Side-chain replacements in a minibinder to a Desulfobacterales RES domain-containing protein

The target was a RES domain-containing protein from Desulfobacterales, with the sequence MEIASYRIVKQRHVASAFDGEGARRNGGRWNSSGIPLVYTSESLALCCLEIFVHLPSYKLLQEYVYIVVQFDSDLVTDAEISKGWDSRPVSRSSQSIGNQWVRDGKSPVLKVPSVIIPDGSNYLLNVGHPDFSKIRIGEPMPMSFDPRLLKG

The starting design was a 68-residue minibinder with the sequence SKAKERAYVMMEFFVMNGMSDEEDLEEHLEMMRMVMKNMGFSDEEIEEAVELFRKVFKSMKENGNWEV

Predicted complex (target, then binder):
Amino acid sequence: MEIASYRIVKQRHVASAFDGEGARRNGGRWNSSGIPLVYTSESLALCCLEIFVHLPSYKLLQEYVYIVVQFDSDLVTDAEISKGWDSRPVSRSSQSIGNQWVRDGKSPVLKVPSVIIPDGSNYLLNVGHPDFSKIRIGEPMPMSFDPRLLKG
Amino acid sequence: SKAKERAYVMMEFFVMNGMSDEEDLEEHLEMMRMVMKNMGFSDEEIEEAVELFRKVFKSMKENGNWEV
Repeated sequence: MEIASYRIVKQRHVASAFDGEGARRNGGRWNSSGIPLVYTSESLALCCLEIFVHLPSYKLLQEYVYIVVQFDSDLVTDAEISKGWDSRPVSRSSQSIGNQWVRDGKSPVLKVPSVIIPDGSNYLLNVGHPDFSKIRIGEPMPMSFDPRLLKG
Repeated sequence: SKAKERAYVMMEFFVMNGMSDEEDLEEHLEMMRMVMKNMGFSDEEIEEAVELFRKVFKSMKENGNWEV
């Protein structure tokens, strides 16, 4: 089964969108600093509704692009999630899940829940995994919505 | 507070985009200010969120985690 996921970045960061360096340098909800990986979202539309509809102008949206990522569902591990994964600030327990998944080399993709998208998921990409090459990375696409959906 | 909750949502989004340096930080803070103003937050609430964001970013750089 084919899965599509979405990487949203500023245009100036397109060349580095899949090198895993942002997560390696800063950490994230599912990884400590020092661990290279890429965060992608299962739903472009829901990310837009949570973030971009609040932009004061449509022109600011145009600074962003999205990149479709496609992969077979056989490449996906579903994360085992414990209570408190959605804490604010991010907990070390959720970071341990991604750290261990990368360390074990279990799969090139990990499915985790999203705090941005209610009942939604993110897909983490292990850029160092041997099967990373089986993940198809699309061309950058403009963020383009009907202007009447954005209050700008 | 709702201002702090919005700051964490914005931080989560920016981390997904690979925030890595001081130039990225200031751009993201400016976007957060604009978003929060458009959502109707007061200047005081926005500055609370900015302060939180800066503290978390400093912790990420110094301690490798988001705890403040």

All structures and binding changes described here were predicted by computation, not observed in experiments.

The first trial, F13L+M19L+V35R, was predicted to bind about as well as the starting design, which remained the parent. In the binder's first helix, F13 had lain against target I8, I51, F52 and Y64, whereas the smaller leucine met target E50, I51 and I116. In the following loop, L19 kept the backbone hydrogen bond to target N26 and added contact with target K10. In the second helix, R35 exchanged valine's packing on target H54 and L55 for a salt bridge to target E50. Binder R6 lost its hydrogen bond to the backbone of that glutamate, and the gains and losses may have canceled.

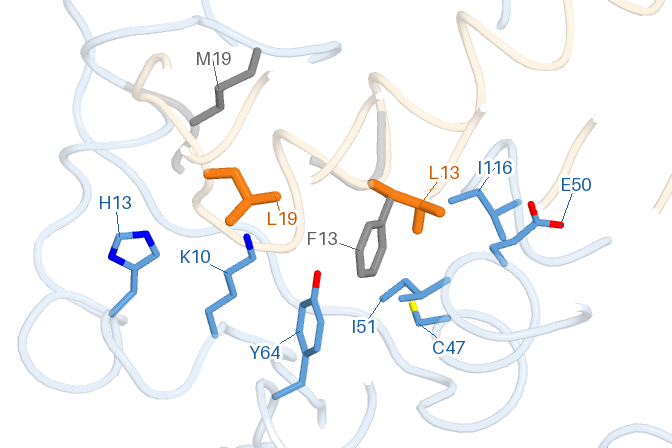
F13L and M19L near target K10, E50, I51, Y64 and I116, with old side chains in gray, new ones in orange and target residues in blue. Throughout, dashed lines are the polar contacts of just the one model drawn; the discussion ignores those that don't recur across predictions.

The next trial, E5Q+G18N+V35Y, was computed to be unfavorable, and the parent was kept. Binder Q5, like the glutamate before it, only grazed target R88. The loop residue N18 made hydrogen bonds that glycine had not, to target R7 and the backbone of target S16 and G22. Y35 lay on target I51 and H54 instead of H54 and L55, while binder R6 lost its hydrogen bond and binder F13 left target I8. The bulky tyrosine may have disturbed its neighbors, or the loop may have needed glycine's flexibility. The added hydrogen bonds were evidently not enough.

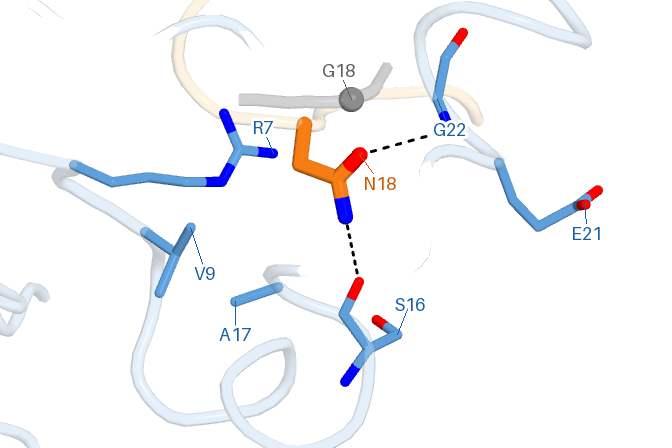
G18N beside target R7, S16, E21 and G22.

E5D+M19G+E23R was predicted to bind better and became the parent. In the first helix, binder D5 formed a salt bridge with target R88, which the longer glutamate had hardly reached. G19 retained the hydrogen bond to target N26, a backbone interaction that needed no side chain. Binder R23 settled against target R12 despite their like charges, where E23 had made no lasting contact. Binder V15 also gained packing on target G28 and Y39, and binder M16 on target T40. The salt bridge and added packing plausibly accounted for the gain, but no replacement was tested alone.

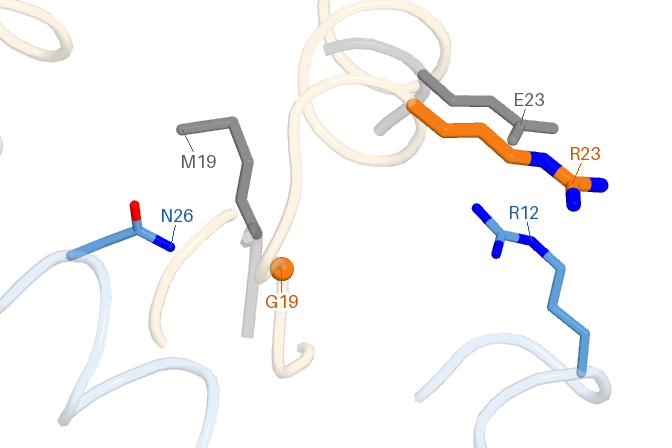
M19G and E23R with target R12 and N26.

With E12N+F13Y, the design was predicted to bind far worse and was discarded. No reliable bound arrangement emerged, so only the former contacts could be interpreted. Binder E12 had paired with target R29 while resting on target V115 and I116, and neutral asparagine could not supply that salt bridge. Tyrosine at binder position 13 would have brought a hydroxyl into a largely nonpolar patch around target I51 and F52. Either change could have been responsible.

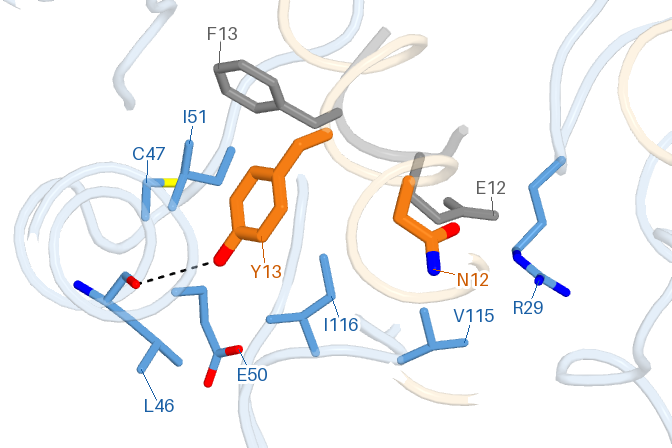
E12N and F13Y among target R29, E50, I51, V115 and I116.

Y8F+E12H+V15A, all in the first helix, was computed to be strongly unfavorable and was set aside. Its placement on the target was uncertain. Binder Y8 had rested on target R88 and P89, and phenylalanine preserved its ring but not its hydroxyl. Alanine offered less surface than binder V15 had presented to target G28 and Y39. Histidine again removed the negative charge facing target R29, which made binder position 12 a common suspect in this trial and the preceding one.

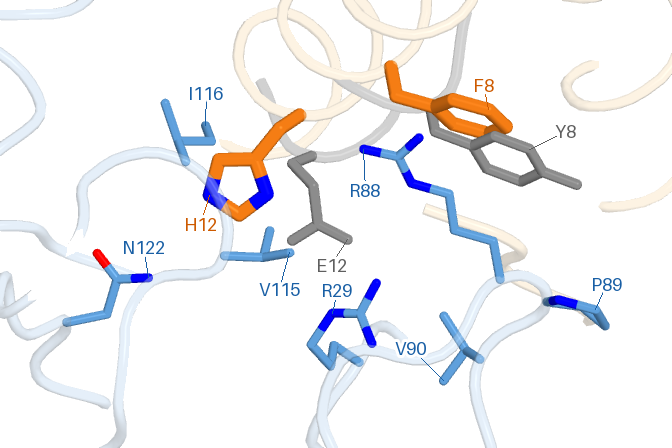
Y8F and E12H near target R29, R88, P89, V115 and I116.

The R6N+F13W+E67D variant was predicted to bind worse than the parent and was not retained. Binder N6 had no persistent contact, whereas the longer arginine had reached the backbone of target E50. W13 kept phenylalanine's partners and added target C47, but binder V15 and M16 lost their recently gained packing, perhaps because the larger ring displaced the helix. Near the binder's C terminus, D67 kept the salt bridge to target R92, though not glutamate's packing against it.

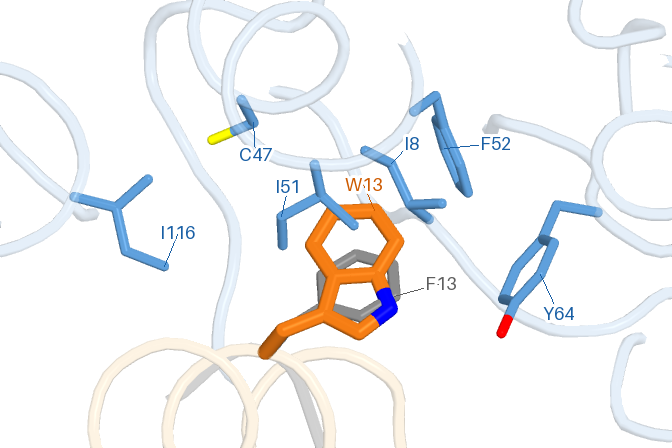
F13W among target I8, C47, I51, F52 and Y64.

K4R+V9M was computed to be favorable and was carried forward as the new parent. Neither lysine nor arginine at binder position 4 engaged the target steadily. Binder V9 had only brushed the target, while the longer, flexible methionine packed against the helical target residues E50 and I51. Binder F13 gained target C47 and binder M31 gained target F52, although binder V15 and M16 lost some packing. Better filling of the space at position 9 was the likelier explanation, but an indirect effect of R4 could not be excluded.

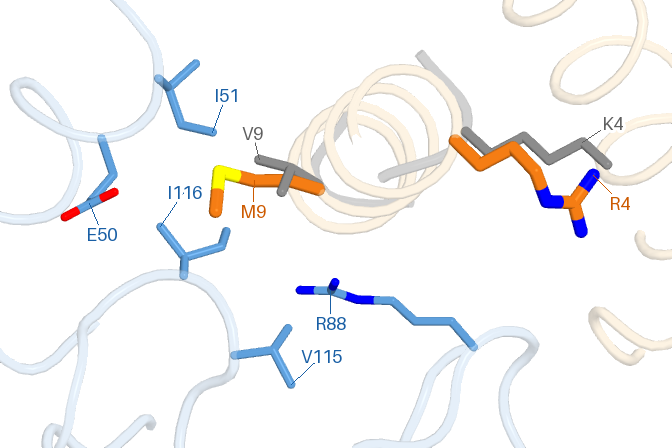
K4R and V9M, with target E50, I51, R88, V115 and I116.

V15I+N17T left predicted binding essentially unchanged, and the parent stood. Binder I15 reached target Y39, whereas valine in this parent only skimmed target G27 and G28. Binder T17 kept asparagine's contact with target I8 and added Y64. In exchange, binder F13 lost target I8 and C47, and binder M16 lost target Y39. Packing appeared to have been redistributed along the first helix with no net benefit.

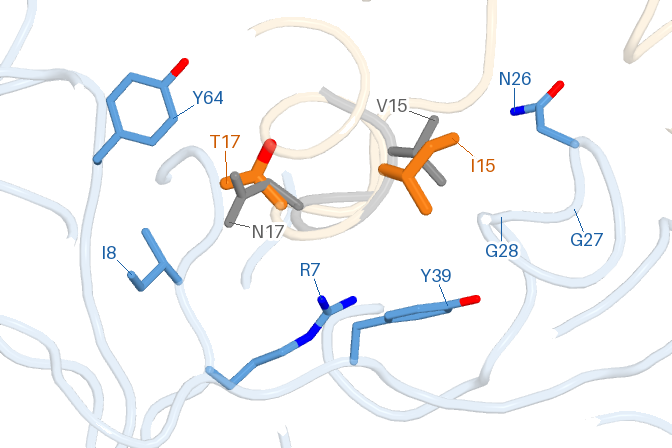
V15I and N17T near target I8, G27, G28, Y39 and Y64.

A large unfavorable change was computed for Y8Q+R23E, which was rejected. The complex could not be modelled with confidence. Glutamine removed the aromatic ring that binder Y8 had laid on the target loop at R88 and P89, and E23 replaced the arginine that had lain against target R12. Because the starting design had docked with E23, loss of the tyrosine was the more probable cause.

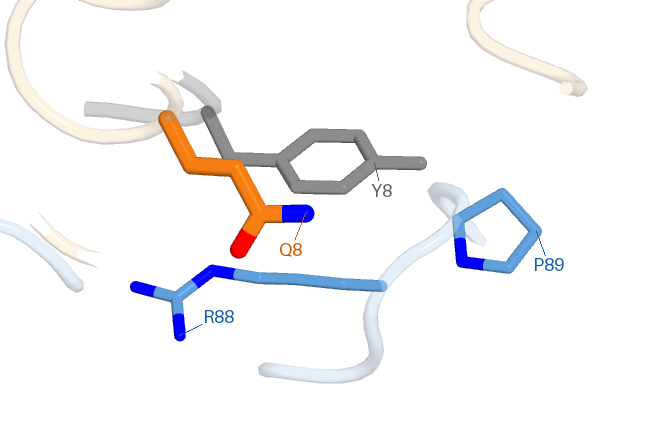
Y8Q beside target R88 and P89.

E12I+F13I+E27L was predicted to bind much worse and was dropped. It too had no dependable bound structure. The replacements removed the carboxylate of binder E12, which had paired with target R29, and that of binder E27 in the second helix, which had bridged target K10 and R12. The ring of binder F13 was also lost from its hydrophobic patch. Aliphatic side chains were presumably poor partners for the basic target residues, although the individual effects could not be separated.

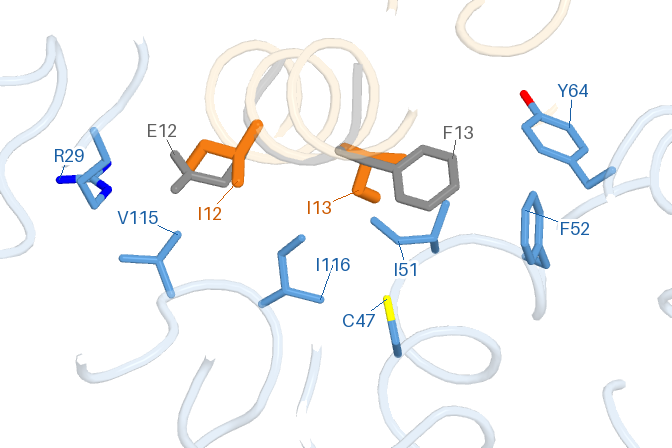
E12I and F13I overlaid on the parent's bound structure, with target R29, I51, F52, Y64, V115 and I116.

For R23H+N38Y, both in the second helix, the computed effect was unfavorable, so the parent was unchanged. Binder H23 scarcely met target R12, against which arginine had packed. Binder Y38 lay on target H54 and P56 but gave up asparagine's hydrogen bond to the H54 backbone, and binder D24 lost packing on target H13. The new ring apparently did not compensate for these losses.

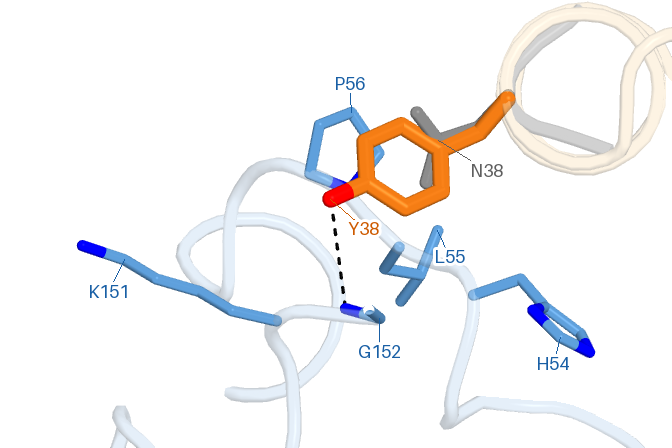
N38Y near target H54, L55, P56 and K151.

E12K+S20Y+M39W was predicted to bind far worse and was not kept. No well-defined complex was obtained. Lysine at binder position 12 would have faced target R29 with a like charge in place of a salt bridge. The other replacements put large rings where binder S20 had hydrogen-bonded to target R25 and binder M39 had packed on target H54. Crowding may have contributed, but the result matched those of the earlier variants lacking an acid at position 12.

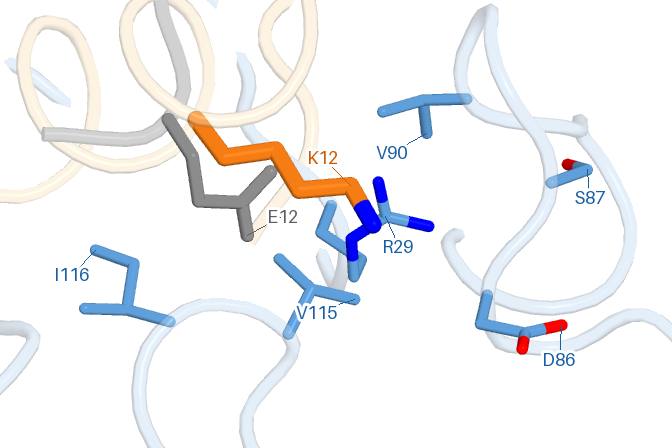
E12K overlaid on the parent's bound structure, with target R29, V90, V115 and I116.

S20D+M34Q+M60L was computed to be highly unfavorable and was abandoned. Binder D20 turned serine's hydrogen bond with target R25 into a salt bridge. However, the polar Q34 kept only target P56 of methionine's P56 and L60 contacts, and leucine at binder position 60, in the third helix, barely reached target N26, on which methionine had packed. The binder shifted on the target, breaking the links from binder D5 to target R88 and from binder R6 to target E50. The methionines may have helped hold it in place, or the new salt bridge may have drawn it out of position.

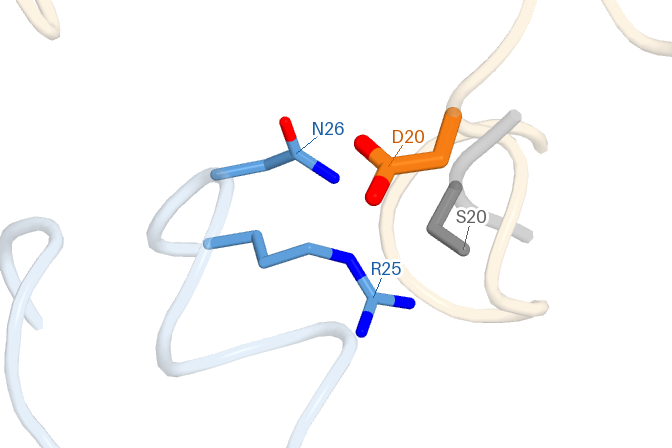
S20D beside target R25 and N26.

The M10E+E27K variant was likewise predicted to bind far worse, and the parent was retained. Binder M10 had packed on target I51, whereas glutamate hydrogen-bonded to target H54. Binder K27 found no stable partner, forfeiting glutamate's salt bridges to target K10 and R12. The binder again moved, and its D5 and R6 lost their former partners. Reversing a charge opposite basic residues and placing an acid beside a hydrophobic patch were both plausible causes.

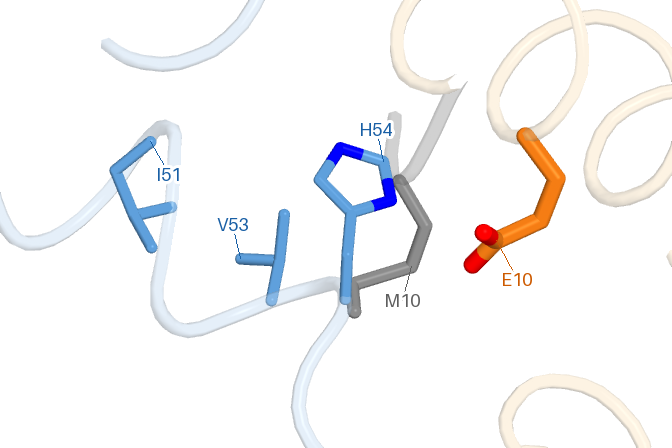
M10E near target I51, V53 and H54.

E12D+N17T+M31F was predicted to bind better and replaced the parent. Binder D12, though shorter than glutamate, preserved the salt bridge to target R29 and the packing on V115 and I116. Binder T17 lay on target I8 as asparagine had. In the second helix, F31 kept methionine's contacts with target F52, L55 and Y64 and extended them to I51. Binder M9 and F13 gained target I116 while giving up some earlier partners. The aromatic ring probably filled the hydrophobic patch more fully, particularly as N17T had appeared in a neutral trial, but its contribution was not isolated from that of D12.

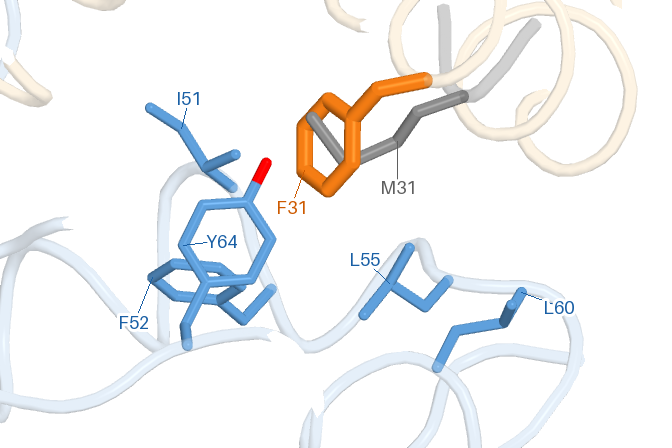
M31F among target I51, F52, L55, L60 and Y64.

V15I+F57Y+K61R was computed to be neutral and was not adopted. Binder I15 added target A23 to valine's contacts with G28 and Y39. In the third helix, Y57 stayed as marginal to target N26 as phenylalanine had been. Binder R61 gained a hydrogen bond to the backbone of target R25 but, like lysine, sat near its positive charge. Contacts lost by binder R6, W66 and E67 may have offset these additions.

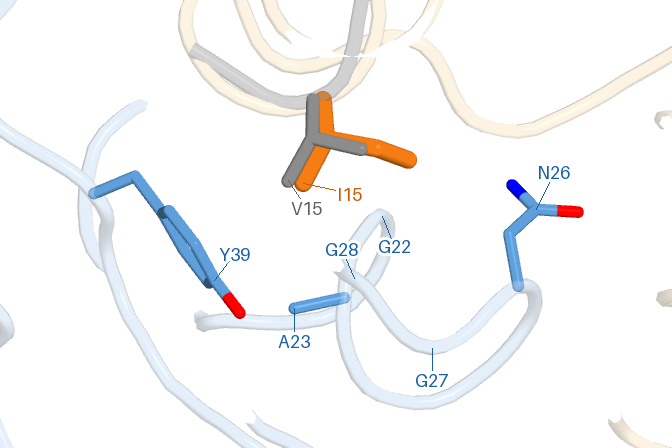
V15I near target A23, G27, G28 and Y39.

F57Y+K61R+E67D was predicted to bind no better or worse than the parent, which was kept. Binder Y57 again hardly touched target N26, and binder R61 remained close to the like charge of target R25. Binder D67 maintained the salt bridge to target R92 without glutamate's packing. This tolerance suggested that R6N or F13W, more than E67D, had caused the earlier decline when those replacements were combined.

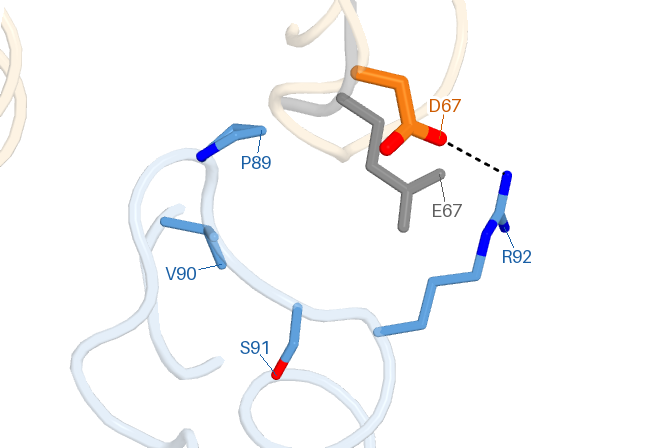
E67D near target P89, V90, S91 and R92.

The best design was therefore K4R+E5D+V9M+E12D+N17T+M19G+E23R+M31F. It had a confidently modelled interface and was predicted to bind far better than the starting design. Its sequence was SKARDRAYMMMDFFVMTGGSDERDLEEHLEFMRMVMKNMGFSDEEIEEAVELFRKVFKSMKENGNWEV

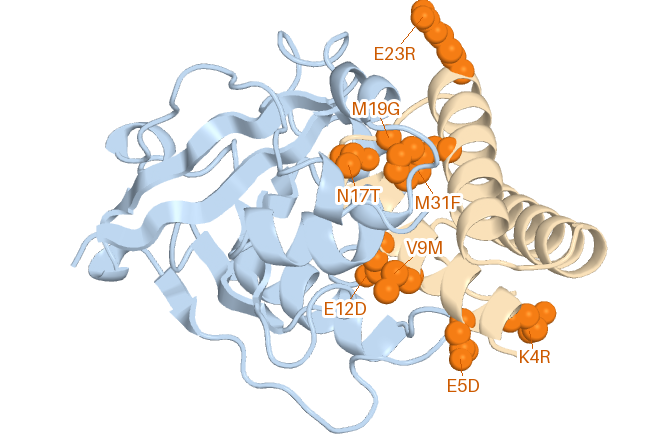
The final complex, with the target in pale blue, the binder in pale orange and side chains that differ from the start as orange spheres.

Overall, the predictions favored acidic binder residues opposite the target's basic side chains. The clearest case was aspartate or glutamate at binder position 12, facing target R29, since every variant without one lost its defined placement, although each carried other replacements. Binder D5 against target R88, D24 against R12, E27 against K10 and R12, and either acid at position 67 against R92 followed the same pattern. Charge matching was not a universal rule, as binder R23 beside target R12 belonged to a favorable set and D20 beside target R25 to an unfavorable one.

The predictions also favored hydrophobic coverage of target I51, F52, L55, Y64 and I116, supplied by binder M9, F13 and F31, with leucine apparently tolerated at position 13. Around this core, they supported keeping binder Y8 on target R88 and P89, N38 at the backbone of target H54, and methionines at positions 10, 34 and 60. Changes to avoid, as inferred from combined replacements, were removing or reversing the charge at binder positions 12 and 27, substituting polar residues for Y8, M10 or M34, and introducing bulkier rings at positions 13, 35 and 38.